Mutating a nanobody against LptE

The target is the LPS assembly lipoprotein LptE from Arenimonas sp.

Target sequence: MRRILTVLALVLALGACGFHPRAQLLIPAEYGAMRVESGDPYDPLALGLTRALERSGNRIAGSGEPATVLKVSSQTWDTSPVSVDQFAQVREYATRYRVEFVLVGSDEKPLGEPQRIELTREYSFDQNASAGSPAEQELIRKELRRDMEAAILRRVDVLLRPKR

Starting nanobody, numbered sequentially along its chain: QVQLQESGGGLVQAGGSLRLSCAVSGSSFSVLPVGWYRQAPGKQREFVASIMGRVFTNYRDSVKGRFTISRDNAKNTVYLQMNSLKPEDTAVYYCNAKDLLAGWGENAPKYWGQGTQVTVSS

Here is the predicted structure of the unmutated complex.
Amino acid sequence: MRRILTVLALVLALGACGFHPRAQLLIPAEYGAMRVESGDPYDPLALGLTRALERSGNRIAGSGEPATVLKVSSQTWDTSPVSVDQFAQVREYATRYRVEFVLVGSDEKPLGEPQRIELTREYSFDQNASAGSPAEQELIRKELRRDMEAAILRRVDVLLRPKR
Amino acid sequence: QVQLQESGGGLVQAGGSLRLSCAVSGSSFSVLPVGWYRQAPGKQREFVASIMGRVFTNYRDSVKGRFTISRDNAKNTVYLQMNSLKPEDTAVYYCNAKDLLAGWGENAPKYWGQGTQVTVSS
Repeated sequence: MRRILTVLALVLALGACGFHPRAQLLIPAEYGAMRVESGDPYDPLALGLTRALERSGNRIAGSGEPATVLKVSSQTWDTSPVSVDQFAQVREYATRYRVEFVLVGSDEKPLGEPQRIELTREYSFDQNASAGSPAEQELIRKELRRDMEAAILRRVDVLLRPKR
Repeated sequence: QVQLQESGGGLVQAGGSLRLSCAVSGSSFSVLPVGWYRQAPGKQREFVASIMGRVFTNYRDSVKGRFTISRDNAKNTVYLQMNSLKPEDTAVYYCNAKDLLAGWGENAPKYWGQGTQVTVSS
């Protein structure tokens, strides 16, 4: 009986520490319809952000409609070696993904200051195995983009939270 | 339409300090990332420091710990405090602003000041 209660308490502690789903972002009604802009209509990040806002119940503005705009002003990818072996062969890479954005109100004025989020993933490279292959690098980029979507929306939630 | 004016340069002995100012005129100061660049004679212009908003700062490694970039939105001014100056810091210093509302990435409009001379004697 004590061992079962101990295991149950440990499971509850793990759940409380790590696996709360991110609350869906519903922006306050005074901001009206939303739009995501990045300069490329096929940008996977902008499309992903738009879908996430829509799933949260936000209305997405049509072309030319006044909107609160999440303007993705910059995206930068960088991959660099972070360790080498005794033969000067790369053993680990880091991929960094940096996004800068600003919120712009329907009056075309900024809502707060510009924001920057940078995410990093380190991964092993082994030329005798598939570690670091082009396919694995693409998977890492997709995962970083998905994490960036969540991080941006959490930041937007903080920026638009009623407070003043 | 955005204009930048540097000031605060001059001649100083090694180990001394100077504070550069970049006054920005035009609208939208709070969303303009501002950077400092420098160019010594015969060399390419190089990055020194930048600030976006009030908290996103970057520094060239050789100036970390000696230089501090800051901004005052009430005065539309960005400062570069330069301490422990070395003869290698001698250059013309330029400020630069990028208009995040008007464009994206490398295609965002950029505006440059005319520069201020900093000379560090040994």

All structures and binding effects described here are computed predictions, not measurements.

1. Problem: Would you kindly say whether R54->Y with F56->W, both in CDR2, is predicted to improve on the starting design? Solution: No, it is a large step backward. Originally, binder R54 forms a salt bridge and a backbone hydrogen bond with target E113, while F56 rests against target Q115 and R116. The variant cannot be placed reliably. Losing the charge pair may matter, but the two mutations are not separated here.

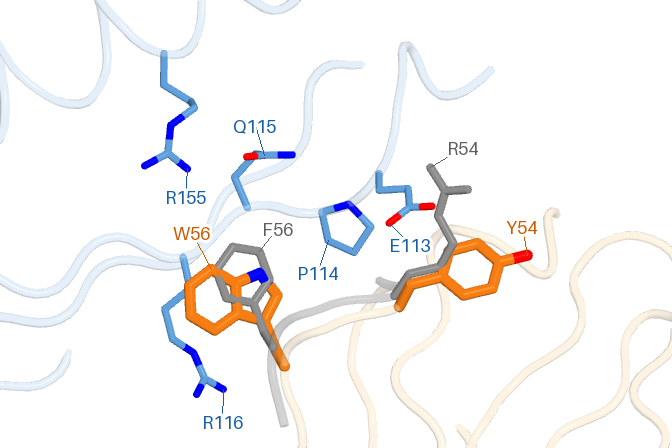
R54->Y and F56->W near target E113, Q115 and R116, with old side chains gray, new ones orange and target residues blue. Throughout, dashed lines are the polar contacts of just the one model drawn; some don't hold up in repeat predictions, and the text doesn't count them.

2. Problem: Is predicted binding increased, decreased or unchanged by M52->V with R54->A in CDR2? Solution: Sharply decreased. Binder M52 lies against target E100, P114, Q115 and R116. Valine has less reach, and alanine cannot pair with target E113. No dependable binding mode emerges, and either shortening could be responsible.

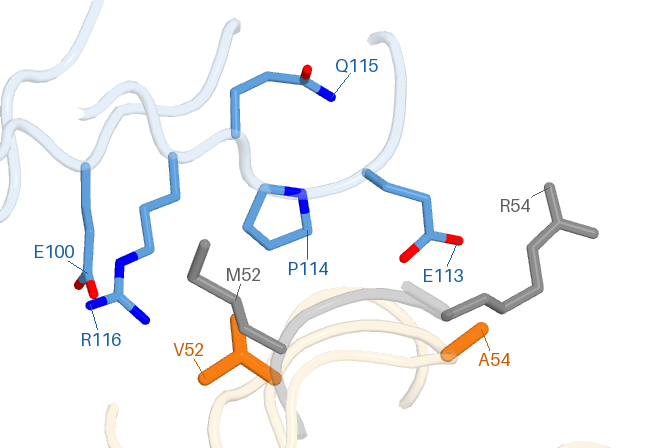
M52->V and R54->A beside target E100 and E113 through R116.

3. Problem: Does F56->W in CDR2 with L100->I in CDR3 leave predicted binding better or worse? Solution: Better, and both mutations carry forward. Binder W56 covers target Q115 and R116 as phenylalanine did. I100 keeps the backbone hydrogen bond to target K71 and the contacts with S73 and P114, and also reaches the hydrophobic V102. Binder L101 picks up target P110, while W104 leaves S73. Closer nonpolar packing may explain the gain, though neither mutation is isolated. Since W56 is tolerated here, R54->Y becomes the likelier cause of the first variant's loss.

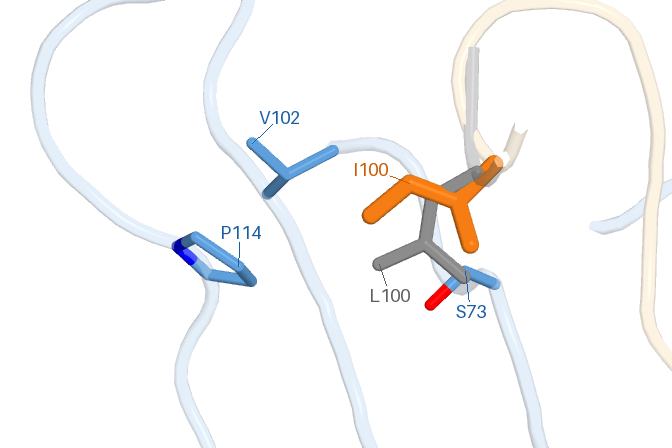
L100->I next to target S73, V102 and P114.

4. Problem: What are N58->H in CDR2 and G103->N in CDR3 expected to do to binding? Solution: They impair it severely relative to the best design so far. Binder N58 hydrogen-bonds to target R116, and G103 only grazes target K71. The variant has no trustworthy placement. Histidine may disturb the bond, or the loop may need glycine's flexibility.

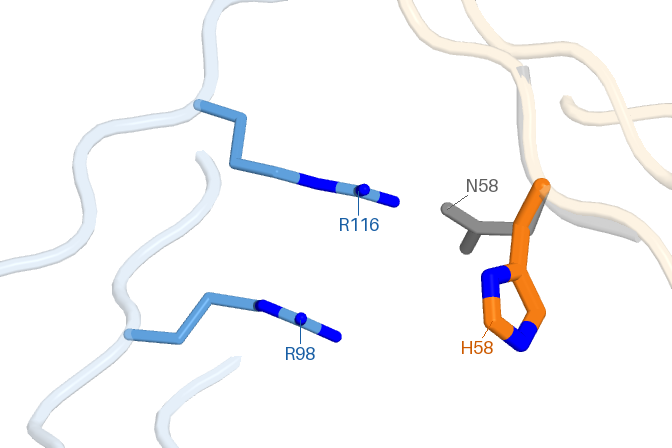
N58->H near target R98 and R116.

5. Problem: Where does the CDR3 variant W104->F stand in predicted binding relative to the best design so far? Solution: Ahead, so it is kept. Binder W104 sits against target S38, G39 and K71. Phenylalanine retains these contacts and adds E37, suggesting that a smaller ring fits this patch more comfortably.

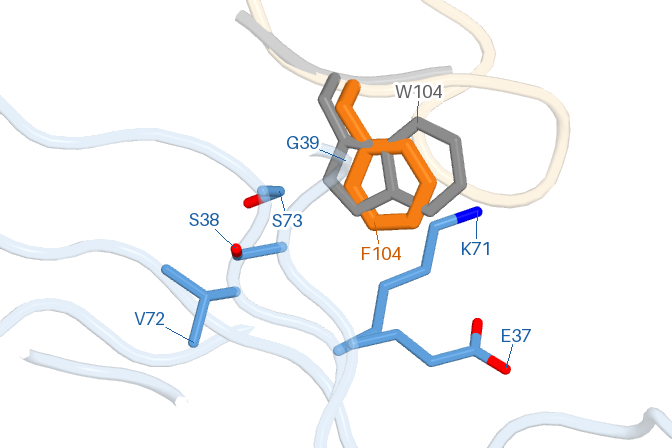
W104->F among target E37, S38, G39 and K71.

6. Problem: Is M52->N with G53->R, both in CDR2, predicted to be an improvement? Solution: No, it is a major setback, with no convincing modelled complex. Asparagine puts a short polar group where binder M52 packs against target E100 and P114 through R116. Arginine adds bulk where G53 just brushes target E113 and P114. Lost packing and crowding are both plausible causes.

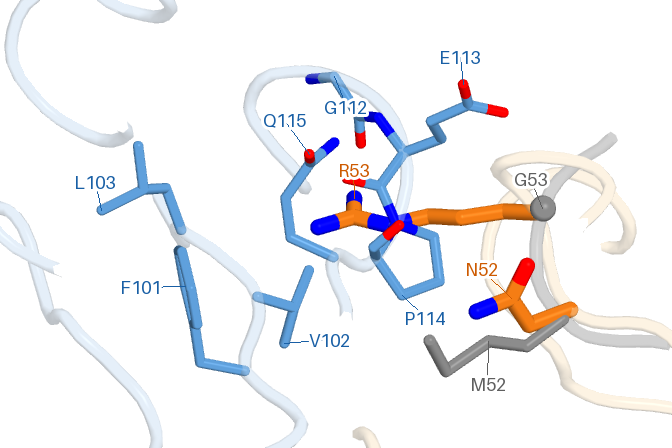
M52->N and G53->R laid onto the earlier design's pose, near target E113, P114 and Q115.

7. Problem: How would you classify the effect of W56->Q in CDR2 on predicted binding? Solution: Greatly decreased. The ring of binder W56 lies against target R116, whereas glutamine instead hydrogen-bonds to the backbone of target P114. Binder N58 also loses its hydrogen bond to R116, although F104 gains contact with target V72. Aromatic rings pack well against arginine, and the new bond apparently cannot compensate for these losses.

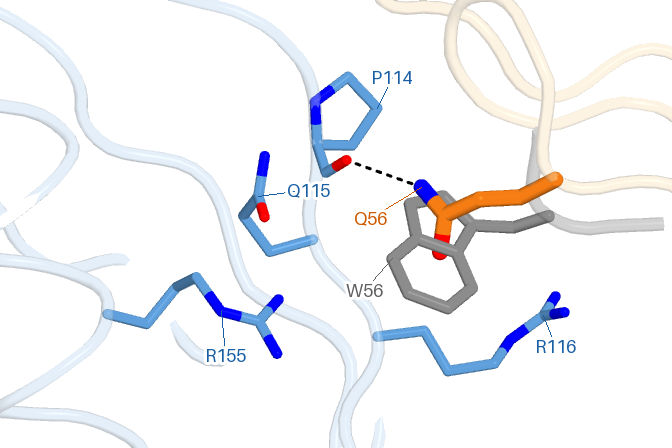
W56->Q beside target P114, Q115 and R116.

8. Problem: Is modelled binding better or worse with W56->Y and N58->D in CDR2? Solution: Better, making this the best design so far. Binder Y56 keeps a ring against target R116, also contacts Q115, and hydrogen-bonds to R155 in a target helix. At binder position 58, a hydrogen bond to R116 gives way to salt bridges with target R98 and R116. A hydroxyl-bearing ring and an acid both suit this arginine-rich patch, but their separate contributions are unknown.

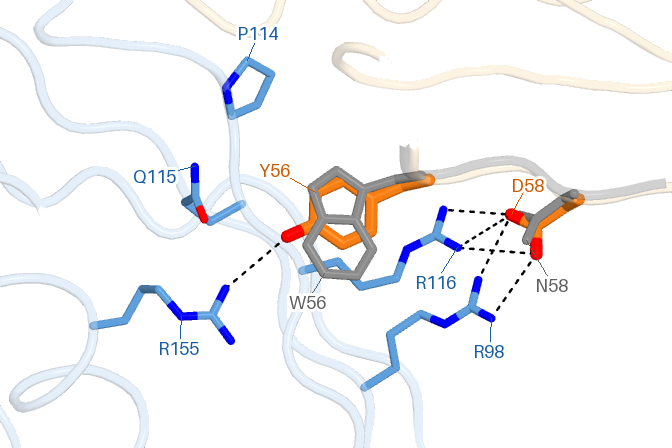
W56->Y and N58->D with target R98, Q115, R116 and R155.

9. Problem: What does F104->Y in CDR3 do to predicted binding? Solution: It leaves it about unchanged, so F104 stays. Both rings contact target E37, S38, G39 and K71, and tyrosine adds a hydrogen bond to E37. That bond may merely repay the cost of taking the polar groups away from water.

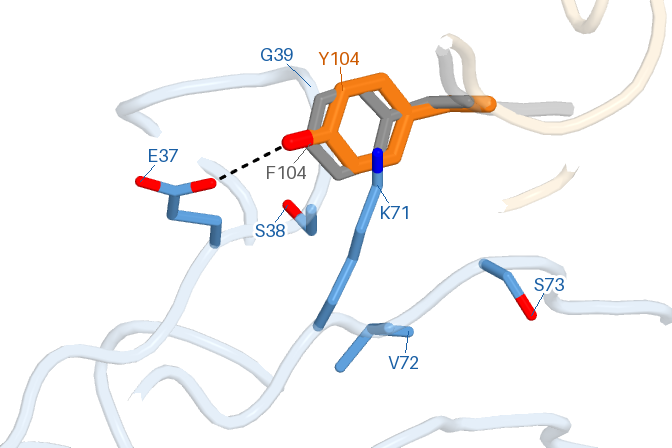
F104->Y among target E37, S38, G39 and K71.

10. Problem: Would you please say where Y56->P in CDR2 with G103->K in CDR3 is predicted to stand against the best design so far? Solution: Far behind, and its position on the target is uncertain. Proline restricts the backbone and removes the tyrosine that engages target Q115, R116 and R155. Lysine brings a positive charge close to target K71, which glycine scarcely touches. Either could account for the drop.

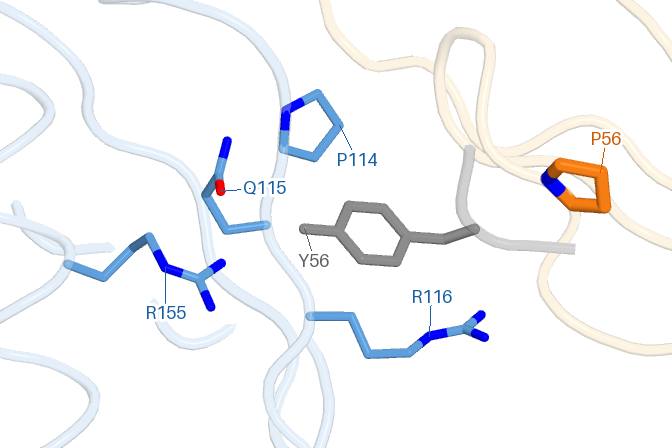
Y56->P laid onto the earlier design's pose, near target Q115, R116 and R155.

11. Problem: Is Y56->E in CDR2 with A102->W in CDR3 expected to improve binding? Solution: No, it is a long step backward. Binder E56 packs against target R116 and forms a salt bridge with it, but gives up tyrosine's contacts with Q115 and R155. W102, like alanine, hardly meets target K71. A charge pair seems a poor substitute for the ring, although the added tryptophan may also hurt.

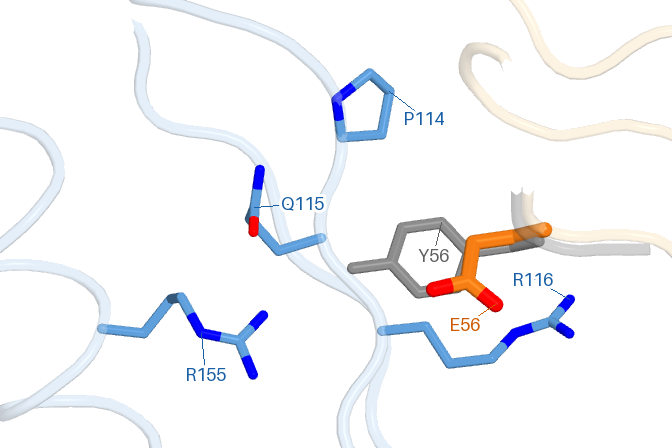
Y56->E beside target Q115, R116 and R155.

12. Problem: Do G53->W and Y56->W in CDR2 increase or decrease predicted binding? Solution: They decrease it heavily. Binder W53 presses against target E113 and P114, which glycine only skims. W56 stays on target R116 and bonds to the P114 backbone, but lacks tyrosine's links to Q115 and R155. Binder M52 loses target R116, and I100 loses target V102. Since earlier leading designs carry W56, bulk at position 53 may be dislodging the interface.

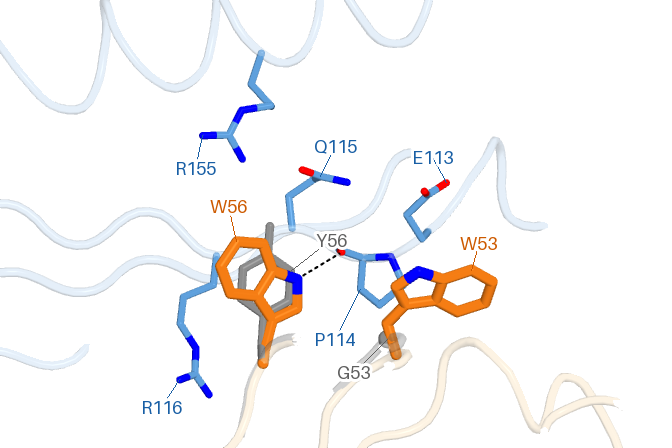
G53->W and Y56->W near target E113, P114, R116 and R155.

13. Problem: Does L101->Q in CDR3 make predicted binding better or worse than in the best design so far? Solution: Worse. Both residues make a backbone hydrogen bond to target K71 and touch P110, so the contacts do not explain the difference. Leucine's nonpolar side chain may simply suit the proline ring better.

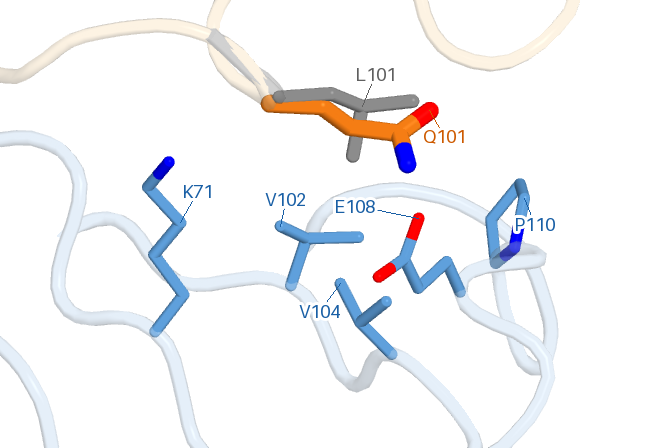
L101->Q near target K71 and P110.

14. Problem: Can you explain what R54->I with D58->N in CDR2 does to modelled binding? Solution: It impairs it. Binder I54 makes only glancing contact with target E113, and N58 does likewise with target R98 and R116. The salt bridges at both positions disappear, which probably explains the decline without revealing which matters more.

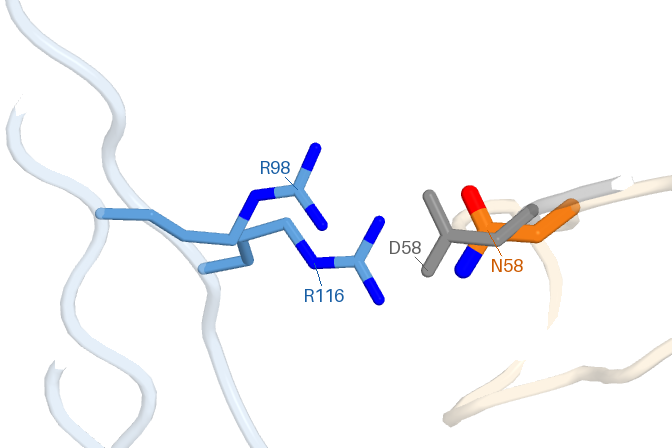
D58->N facing target R98 and R116.

15. Problem: Where does R54->H with Y56->L in CDR2 stand in predicted binding against the best design so far? Solution: Behind. Binder H54 touches and hydrogen-bonds to target E113, but the salt bridge is gone. L56 still meets target Q115 and R116 without bonding to R155. Binder M52 slips off Q115 and R116, and D58 ends up near the like-charged target E100. The loss could stem from either mutation and the accompanying shifts.

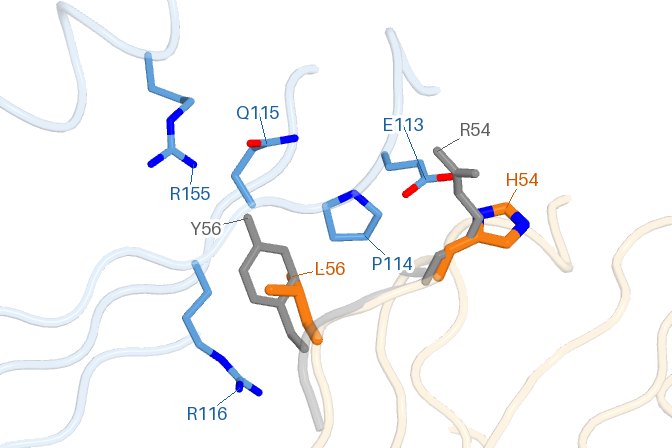
R54->H and Y56->L near target E113, Q115, R116 and R155.

The best design overall is variant 8, which carries F56->Y, N58->D, L100->I and W104->F and is predicted, with a confidently modelled interface, to bind far better than the start.

Final sequence: QVQLQESGGGLVQAGGSLRLSCAVSGSSFSVLPVGWYRQAPGKQREFVASIMGRVYTDYRDSVKGRFTISRDNAKNTVYLQMNSLKPEDTAVYYCNAKDILAGFGENAPKYWGQGTQVTVSS

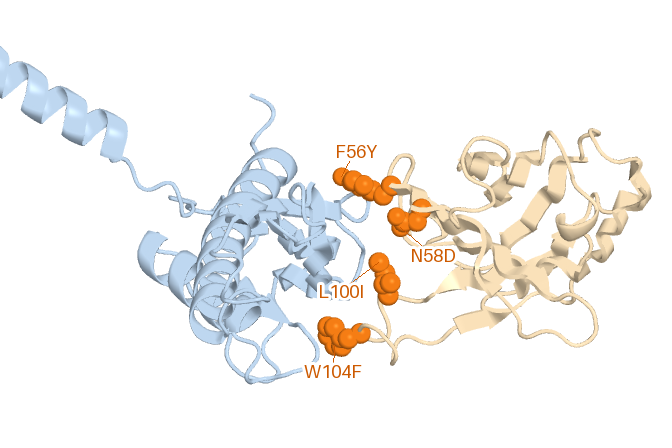
The final complex, with the target pale blue, the binder pale orange and side chains that differ from the start as orange spheres.

What does LptE want from a binder? In CDR2, the predictions favor a long, nonpolar M52 across target E100 and P114 through R116, and a positive R54 opposite target E113. They also favor an aromatic ring at binder position 56, especially tyrosine with its bond to target R155, alongside an acidic D58 facing target R98 and R116.

In CDR3, they favor hydrophobic I100 by target V102 and P114, L101 by target P110, and phenylalanine or tyrosine rather than tryptophan at binder position 104. Backbone hydrogen bonds from binder I100 and L101 to target K71, and from binder G105 to target S73, hold this loop in place, while V31 in CDR1 rests on target P110 and P114.

The predictions argue against glutamine at binder position 56 or 101. Other nonaromatic residues at 56, shortening M52, replacing R54 and enlarging G53, A102 or G103 also look unfavorable, though that evidence comes only from paired mutations.